# Designing a minibinder for a bacterial ester cyclase

The target is a bacterial ester cyclase, with this sequence: MTRHVTILLCALGWLSGCATMSPVERAAAEEARNKQRVQQLTEELYNLRKLDRIPEFIAEDFVDRSQGAPLNAVGPAFIRQQAEASFQRFPELKFDVLHLVADGDLVLVHWKATGPDPQHVDDAGEPRPLLLQGHSLYRLRDGKVVESWDITDRLSPLLQRGYKVVPPTL

The starting binder has this sequence: SFEEMTAEVQPMIDAVEADPGILHREELKALIDEYQEVGNKYYALTNFPIPDPDDPEANAAYARLEELLAQLRALMAGN

The predicted pose of the binder on its target:
């Protein structure tokens, strides 16, 4: 009887213990919110291309931590510059979030981008389809991304365009 | 490569920041600022979504980075 009453009251949210959420429950709620923010980021910035909203998702002290990132890969202005260059060259890409995994303040997103490749045309001059996949690891603070580590499979589309991988000269 | 050039520039940035009396300080700062600006442009053209290895705009940015590094080397050698 007592255990059933406690379980019911926790479900209703008015018991002291249920109202103050455990550390595990707070961590899970934060992880869920962070996954939702990354989903929103992908849709609003990269699919809907609402670049004026970058400061809502990207922290002022954001740093791109990817291998080979430039020395000044910082803040919303950097993200805008990267996105503008990408959209100019590939105006019709659609991004799909395939998987999201969260652990604490980290979110790992497995994504794909699809659309016509204006840099790879068939004999009739029509763009061939592009398929690009990658993973982005985000650290969030207060619902904004503060760090990213991105890995994109660029080799597969280059091979599809007919590029070759050759050994280094001895 | 851009990574190797950038790794060479980082200690020059550190030296300029650490020494207010470094020779050619203002010219070094201006060249470093341009290196960072052109570097961001090069990265934007070559990183996402995929590079075009024959992109003339990216190639011009890379050539400018090489020119900036050569000028930085020359000014640093005077210190």
């Amino acid at each position: 009887m007592t255990r059933h009453v406690t379980i019911l009251l926790c479900a209703l949210g008015w018991l002291s213990g249920c109202a103050t959420m455990s550390p595990v429950e707070r961590a899970a709620a934060e992880e869920a919110r962070n996954k939702q923010r990354v989903q929103q980021l992908t849709e609003e910035l990269y699919n809907l291309r609402k670049l004026d909203r970058i400061p809502e998702f990207i922290a002022e002290d954001f740093v791109d931590r990817s291998q080979g990132a430039p020395l000044n890969a910082v803040g919303p202005a950097f993200i805008r510059q990267q996105a503008e260059a990408s959209f100019q060259r590939f105006p019709e890409l659609k991004f799909d979030v395939l998987h999201l995994v969260a652990d604490g303040d980290l979110v790992l997103v497995h994504w794909k981008a699809t659309g016509p490749d204006p840099q790879h045309v068939d004999d009739a001059g029509e763009p061939r389809p592009l398929l690009l996949q990658g993973h982005s690891l985000y650290r969030l603070r207060d619902g904004k991304v503060v760090e990213s580590w991105d890995i994109t499979d660029r080799l597969s589309p280059l091979l599809q365009r007919g590029y070759k991988v050759v050994p280094p000269t001895l | 490569s851009f990574e190797e050039m950038t790794a060479e520039v980082q200690p020059m940035i550190d030296a300029v920041e650490a020494d207010p009396g470094i020779l050619h300080r203002e010219e070094l700062k201006a060249l470093i600022d341009e290196y960072q600006e052109v570097g961001n442009k090069y990265y934007a053209l070559t990183n996402f979504p995929i590079p075009d290895p024959d992109d003339p705009e990216a190639n011009a940015a890379y050539a400018r980075l090489e020119e900036l590094l050569a000028q930085l080397r020359a000014l640093m050698a005077g210190n």

All structures and outcomes here are model predictions, and none has been tested at the bench.

## The second helix and the loop after it

What happens when Gln36 to Trp and Leu45 to Pro enter the binder's second helix? Computed binding goes down sharply, and no reliable complex emerges. Originally, Gln36 rests against the target's Asn72, and the backbone of Leu45 hydrogen-bonds to the target's Arg89. Proline may distort that backbone, though the bulky tryptophan could also be responsible.

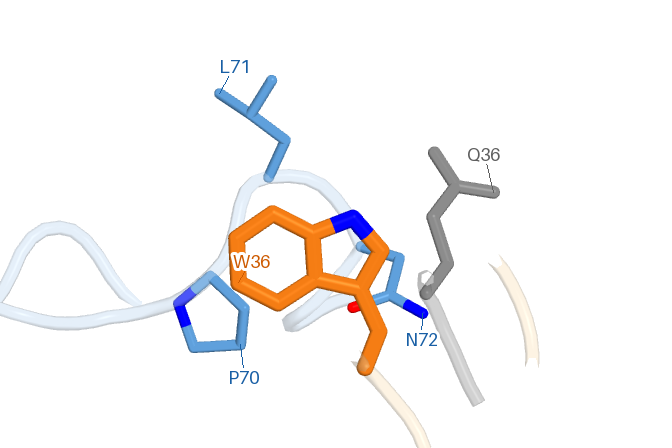
Gln36 to Trp near the target's Pro70, Leu71 and Asn72, with the old side chain gray, the new one orange and target residues blue. The close-ups each come from a single predicted structure, whose polar contacts are dashed; the text goes by what most predictions agree on, which may be fewer bonds.

How do Gln36 to Lys, Asn40 to Val and, in the loop, Asn47 to His fare? Predicted binding is about level with the start. Lys36 shifts to the target's Leu71. Val40 loses a hydrogen bond to the target's Asn72 backbone but packs against that residue, while His47 keeps a backbone bond to the target's Arg154. New packing may offset the lost polar contacts.

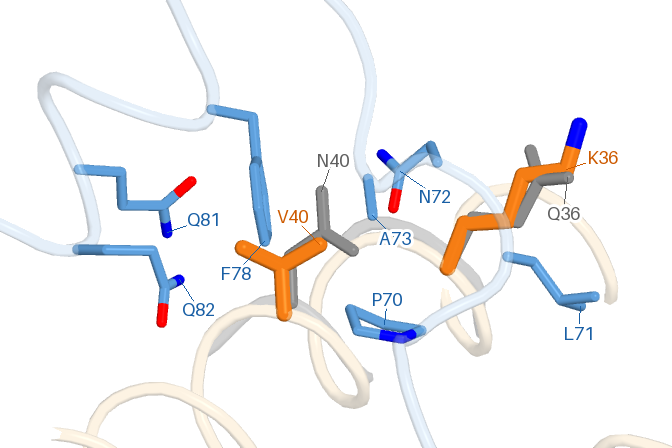
Asn40 to Val and Gln36 to Lys beside the target's Leu71, Asn72 and Phe78.

What about Tyr43 to Gln in the helix with Phe48 to Met in the loop? The design falls far behind the start in the prediction, with no dependable binding position. Tyr43 had covered the target's Ala69, Pro70, Phe78 and Gln82, and Phe48 had met its Phe95 and Trp111. Flexible chains may cover these largely nonpolar surfaces less well than rings.

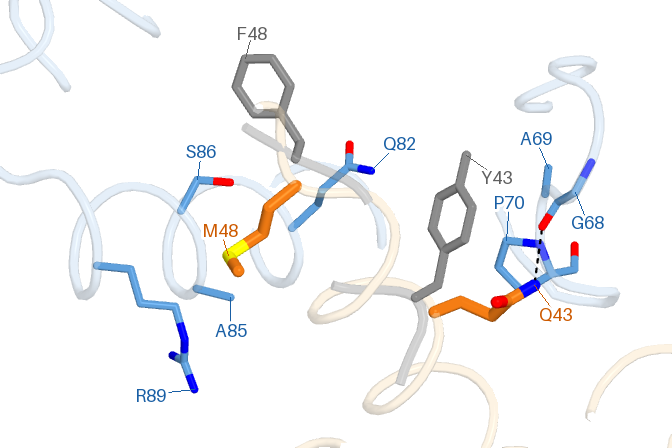
Tyr43 to Gln and Phe48 to Met near the target's Pro70, Gln82 and Arg89.

## The first helix and the central contacts

What comes of Glu3 to Ser and Gln10 to Ser in the first helix, plus Asp55 to Gln in the loop? The design is predicted to bind better and becomes the running best. Ser3 gives up glutamate's hydrogen bond to the target's Gly68 backbone, while positions 10 and 55 remain marginal. These contacts do not explain the gain.

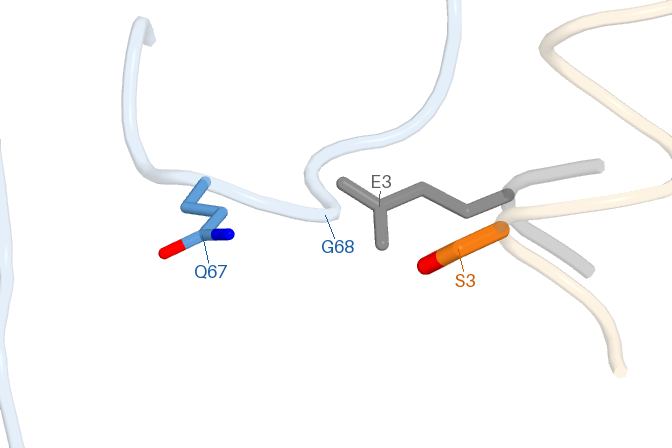
Glu3 to Ser beside the target's Gln67 and Gly68.

How does this design respond to Ser10 to Ala, Tyr43 to Glu, Ala44 to Arg and Ile50 to Val? Computed binding drops steeply, leaving no trustworthy arrangement. Glutamate puts a charge where tyrosine met the target's Pro70 and Phe78, arginine adds bulk by its Gln82, and valine shortens a side chain that reached its Phe90 and Pro157. Any of these could contribute.

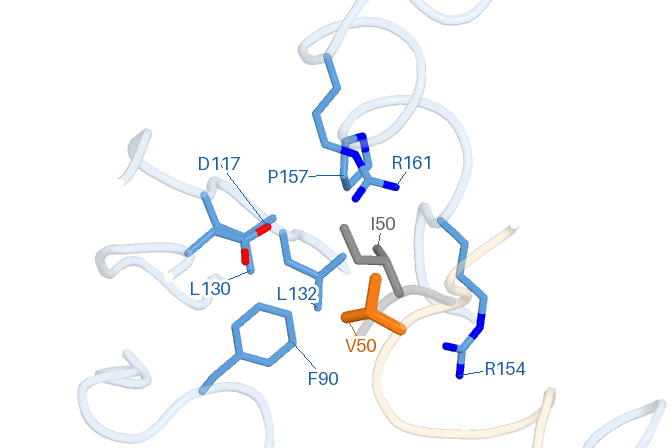
Ile50 to Val among the target's Phe90, Arg154, Pro157 and Arg161.

What if Gln36 to Tyr and Lys41 to Arg accompany Phe48 to Leu and Pro49 to Asn? The combination is predicted to weaken binding greatly. The helix substitutions keep similar contacts, but Leu48 leaves the target's Phe95, Trp111, Leu132 and Thr152, and Asn49 loses proline's hold on its Phe90 and Leu93. Lost hydrophobic packing in the loop is the likely cause.

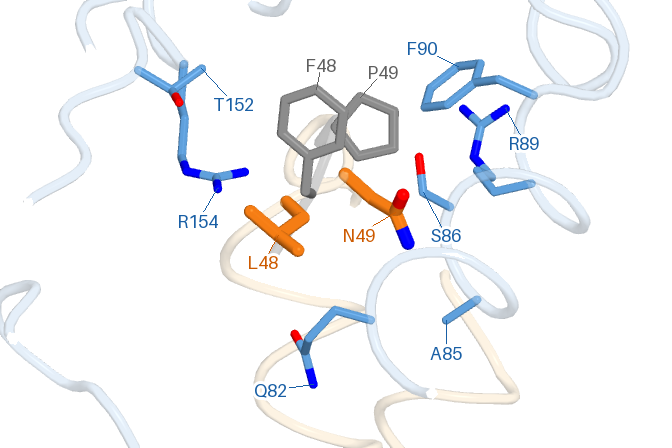
Phe48 to Leu and Pro49 to Asn near the target's Arg89, Phe90 and Arg154.

Do the helix substitutions Thr6 to Asn, Ala30 to Glu and Asn40 to Val make a difference? Predicted binding hardly moves, so the running best stays. Asn6 still touches the target's Leu71, and position 30 remains off the interface. Val40 again trades hydrogen bonds for packing around the target's Pro70, Asn72 and Phe78, suggesting that either chemistry can serve here.

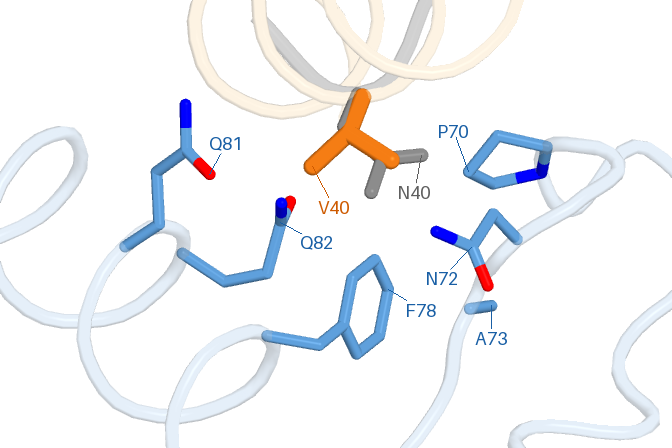
Asn40 to Val against the target's Pro70, Asn72 and Phe78.

## The loop and the helix end leading into it

What do Asn47 to Ser and Pro51 to Thr do in the loop? This pair comes out far behind in the prediction. Asn47 hydrogen-bonds to the target's Arg154 through both side chain and backbone, whereas serine only grazes it. Position 51 makes little contact either way, but losing proline may loosen the loop.

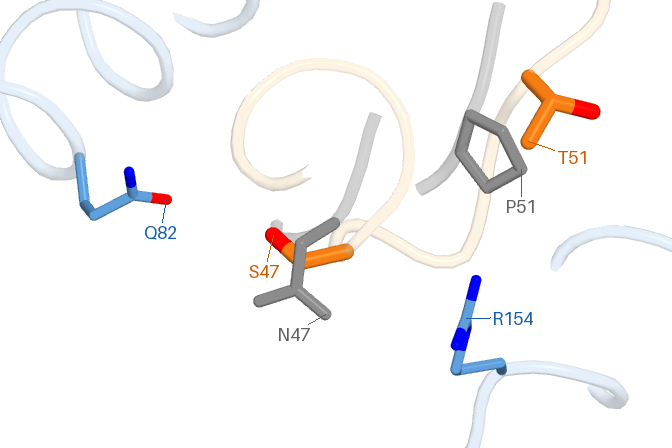
Asn47 to Ser and Pro51 to Thr, with the target's Gln82 and Arg154.

Where do Tyr43 to Thr, Pro53 to Val and Gln55 to Asp lead? Computed binding goes down a long way. Thr43 hydrogen-bonds to the target's Gln82 but no longer reaches its Ala69 or Phe78. Val53 packs against the target's Tyr163, and Asp55 forms a salt bridge with its Arg89. Those additions apparently cannot make up for the missing rings of tyrosine and proline.

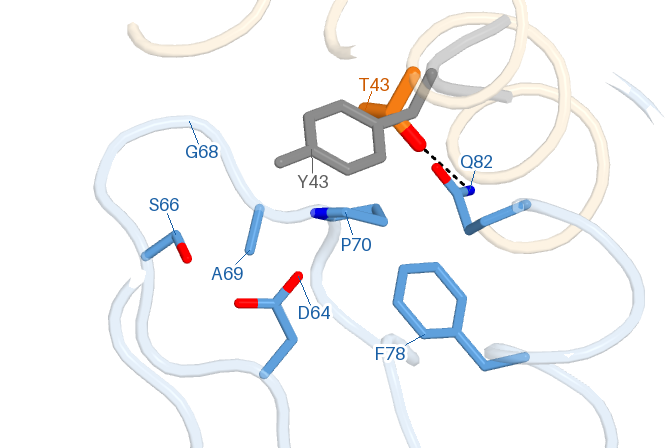
Tyr43 to Thr near the target's Ala69, Pro70, Phe78 and Gln82.

How about Ile13 to Glu, Tyr43 to His, Phe48 to Leu and Ile50 to Val? The design is predicted to bind worse. Position 13 stays peripheral, and His43 keeps the target's Pro70 and Phe78, perhaps because it is still a flat ring. Leu48 moves to the target's Ser86 and Arg89, and Val50 retains only its Arg161, so thinner loop packing may be the cost.

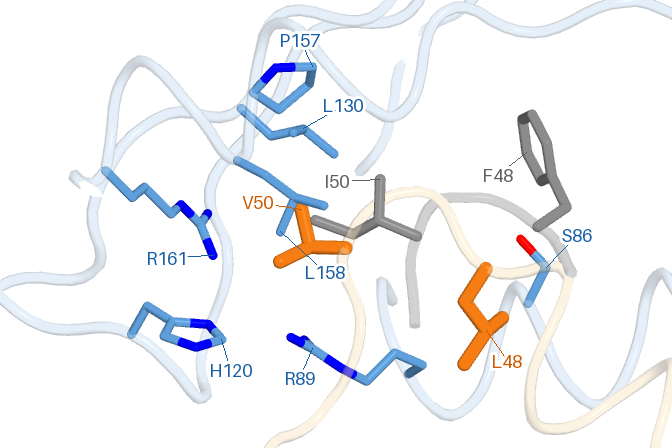
Phe48 to Leu and Ile50 to Val near the target's Ser86, Arg89 and Arg161.

What follows from Ala44 to Gly with Pro49 to Val? Predicted binding weakens greatly. Glycine keeps the backbone bond to the target's Gln82 but loses alanine's packing. Val49 touches the target's Phe90 but not its Leu93, and the binder's Phe48 slips off the target's Trp111. Both substitutions add backbone freedom, which may unsettle the loop.

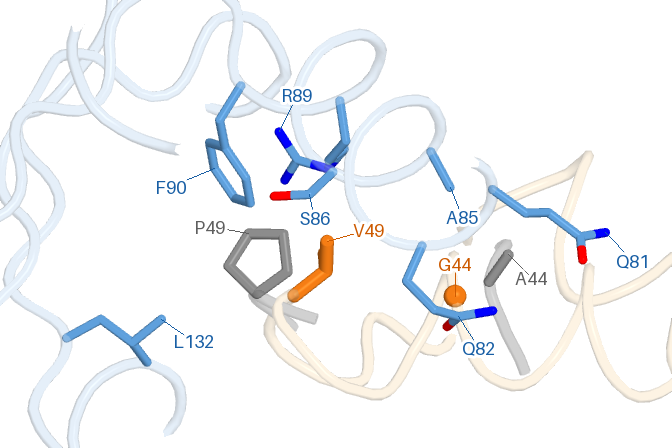
Ala44 to Gly and Pro49 to Val near the target's Gln82 and Phe90.

What is the effect of Val9 to Ile, Ser10 to Asp and Leu45 to Arg? The prediction puts this design far behind the running best. Ile9 loses valine's contact with the target's Leu71, which Asp10 only brushes. Arg45 gains a hydrogen bond to the target's Gln88, but its positive charge may be unwelcome near the target's Arg89.

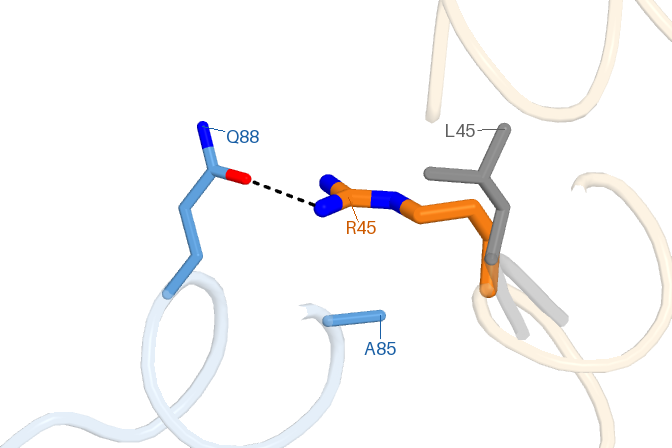
Leu45 to Arg beside the target's Ala85 and Gln88.

## The two flanks of the interface

What happens with Phe2 to Val in the first helix and Asp52 to Phe in the loop? Computed binding falls heavily. Val2 no longer reaches the target's Pro70. Phe52 lies against the target's Arg89 and Gln119, polar partners its ring cannot hydrogen-bond with as a polar side chain could. Either change might be to blame.

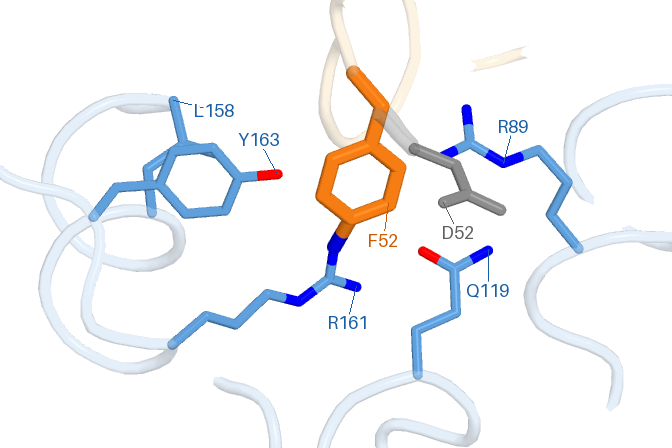
Asp52 to Phe near the target's Arg89 and Gln119.

And Thr6 to Asn together with Gln55 to Asp? The design comes out ahead in the prediction and becomes the running best. Asn6 keeps the target's Leu71 and adds a hydrogen bond to its Ala69 backbone, while the restored Asp55 makes no lasting contact. The bond may help, although Asn6 brought no gain in an earlier combination.

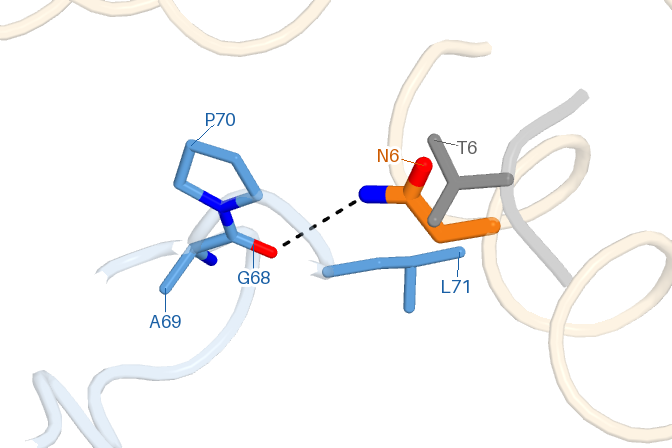
Thr6 to Asn along the target's Gly68, Ala69, Pro70 and Leu71.

How do Pro11 to Ala in the first helix and Phe48 to Gln in the loop compare? Predicted binding is essentially unchanged, and neither is kept. Position 11 lies off the interface. Gln48 abandons the target's Phe95, Trp111 and Leu132 but hydrogen-bonds to its Ala85 backbone, while the binder's Ile50 picks up the target's Leu130 and Leu158. This rearrangement seems to compensate for the lost ring.

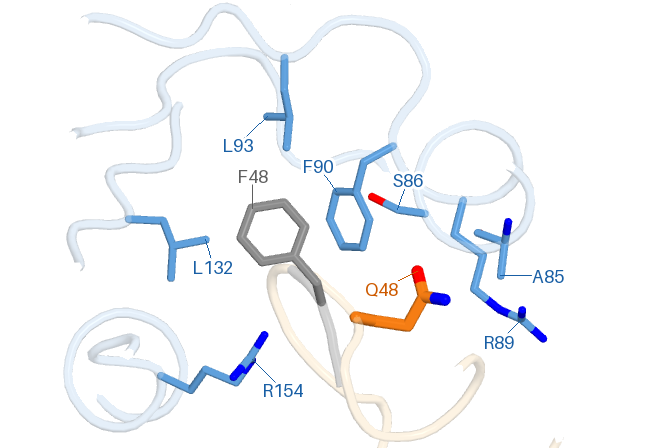
Phe48 to Gln near the target's Ala85, Arg89 and Arg154.

What do Ser3 to Met, Ala15 to Lys, Gln36 to Lys and Asp52 to Ser achieve together? They are predicted to strengthen binding, and all four enter the running best. Met3 lies against the target's Gln67 and Gly68, Lys36 keeps its Asn72, and Lys15 makes no stable contact. Ser52 hydrogen-bonds to the target's Arg89 and Gln119, which aspartate only skimmed. Positions 3 and 52 are plausible contributors, though neither is tested alone.

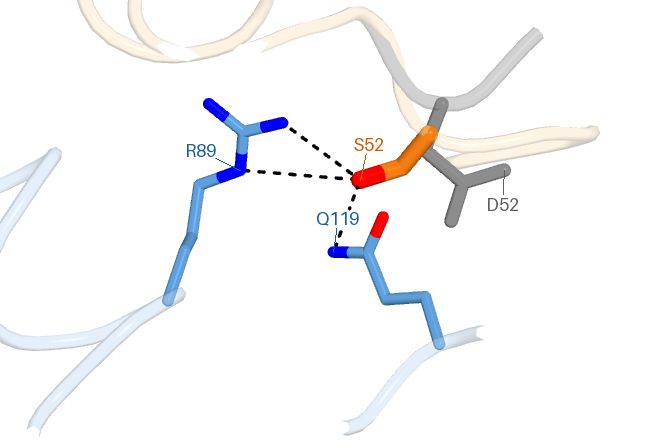
Asp52 to Ser with the target's Arg89 and Gln119.

What about Ala44 to Lys and Leu45 to Phe at the end of the second helix? The design is predicted to bind much worse. The backbone bonds from these positions to the target's Gln82 and Arg89 disappear, as do those from the binder's Asn47 and Pro49 to the target's Arg154. The larger side chains may push this segment out of alignment.

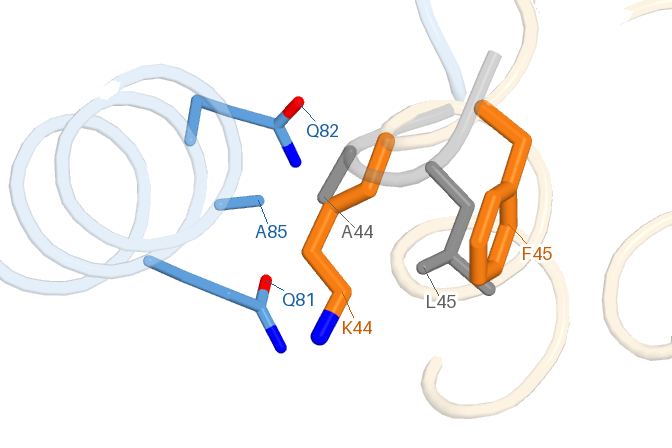
Ala44 to Lys and Leu45 to Phe beside the target's Gln81, Gln82 and Ala85.

How do Asn6 to Glu and Leu45 to Val turn out? Computed binding goes down. Glu6 gains a hydrogen bond to the target's Leu71 backbone, but Val45 merely packs against its Arg89, losing the backbone bond. Valine, branched close to the backbone, may suit this helix end less well than leucine.

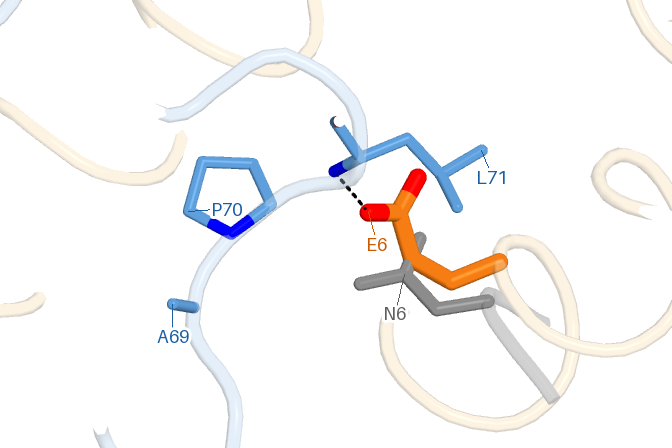
Asn6 to Glu beside the target's Ala69, Pro70 and Leu71.

## The whole interface

The best design overall carries Glu3 to Met, Thr6 to Asn, Gln10 to Ser, Ala15 to Lys, Gln36 to Lys and Asp52 to Ser. It is predicted to bind far better than the start, with a confidently modelled interface.

Its sequence is: SFMEMNAEVSPMIDKVEADPGILHREELKALIDEYKEVGNKYYALTNFPIPSPDDPEANAAYARLEELLAQLRALMAGN

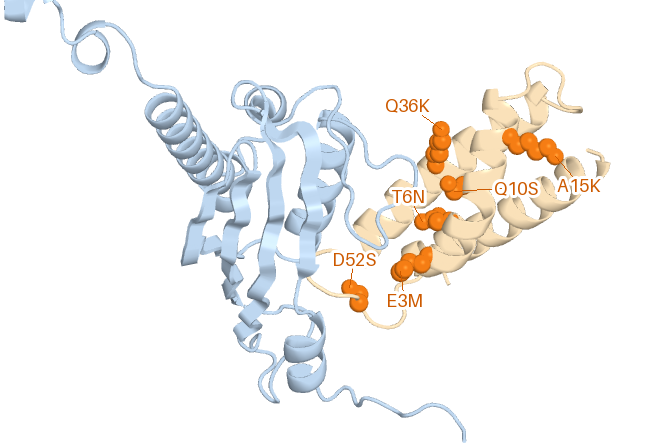
The final complex, with the target pale blue, the binder pale orange and side chains that differ from the start as orange spheres.

Since substitutions always came in groups, preferences at single positions are inferences. The predictions favor covering the target's Pro70, Leu71 and Phe78 with the binder's Phe2, Val9 and Tyr43, with either Asn or Val at position 40. They favor small Ala44 and Leu45 at the helix end, where the backbone bonds to the target's Gln82 and Arg89.

In the binder's loop, they favor Asn47 or His47 facing the target's Arg154, and Pro49 and Ile50 against its Phe90. Position 48 can be Phe, packing on the target's Phe95 and Trp111, or Gln making alternative contacts. On the flanks, Met3 and a small, polar Ser52 appear to suit the target.

The predictions disfavor designs that replace Tyr43, Ala44, Leu45 or the loop prolines, shorten Ile50, or put Leu at position 48. A new hydrogen bond or salt bridge elsewhere does not rescue computed binding in those designs.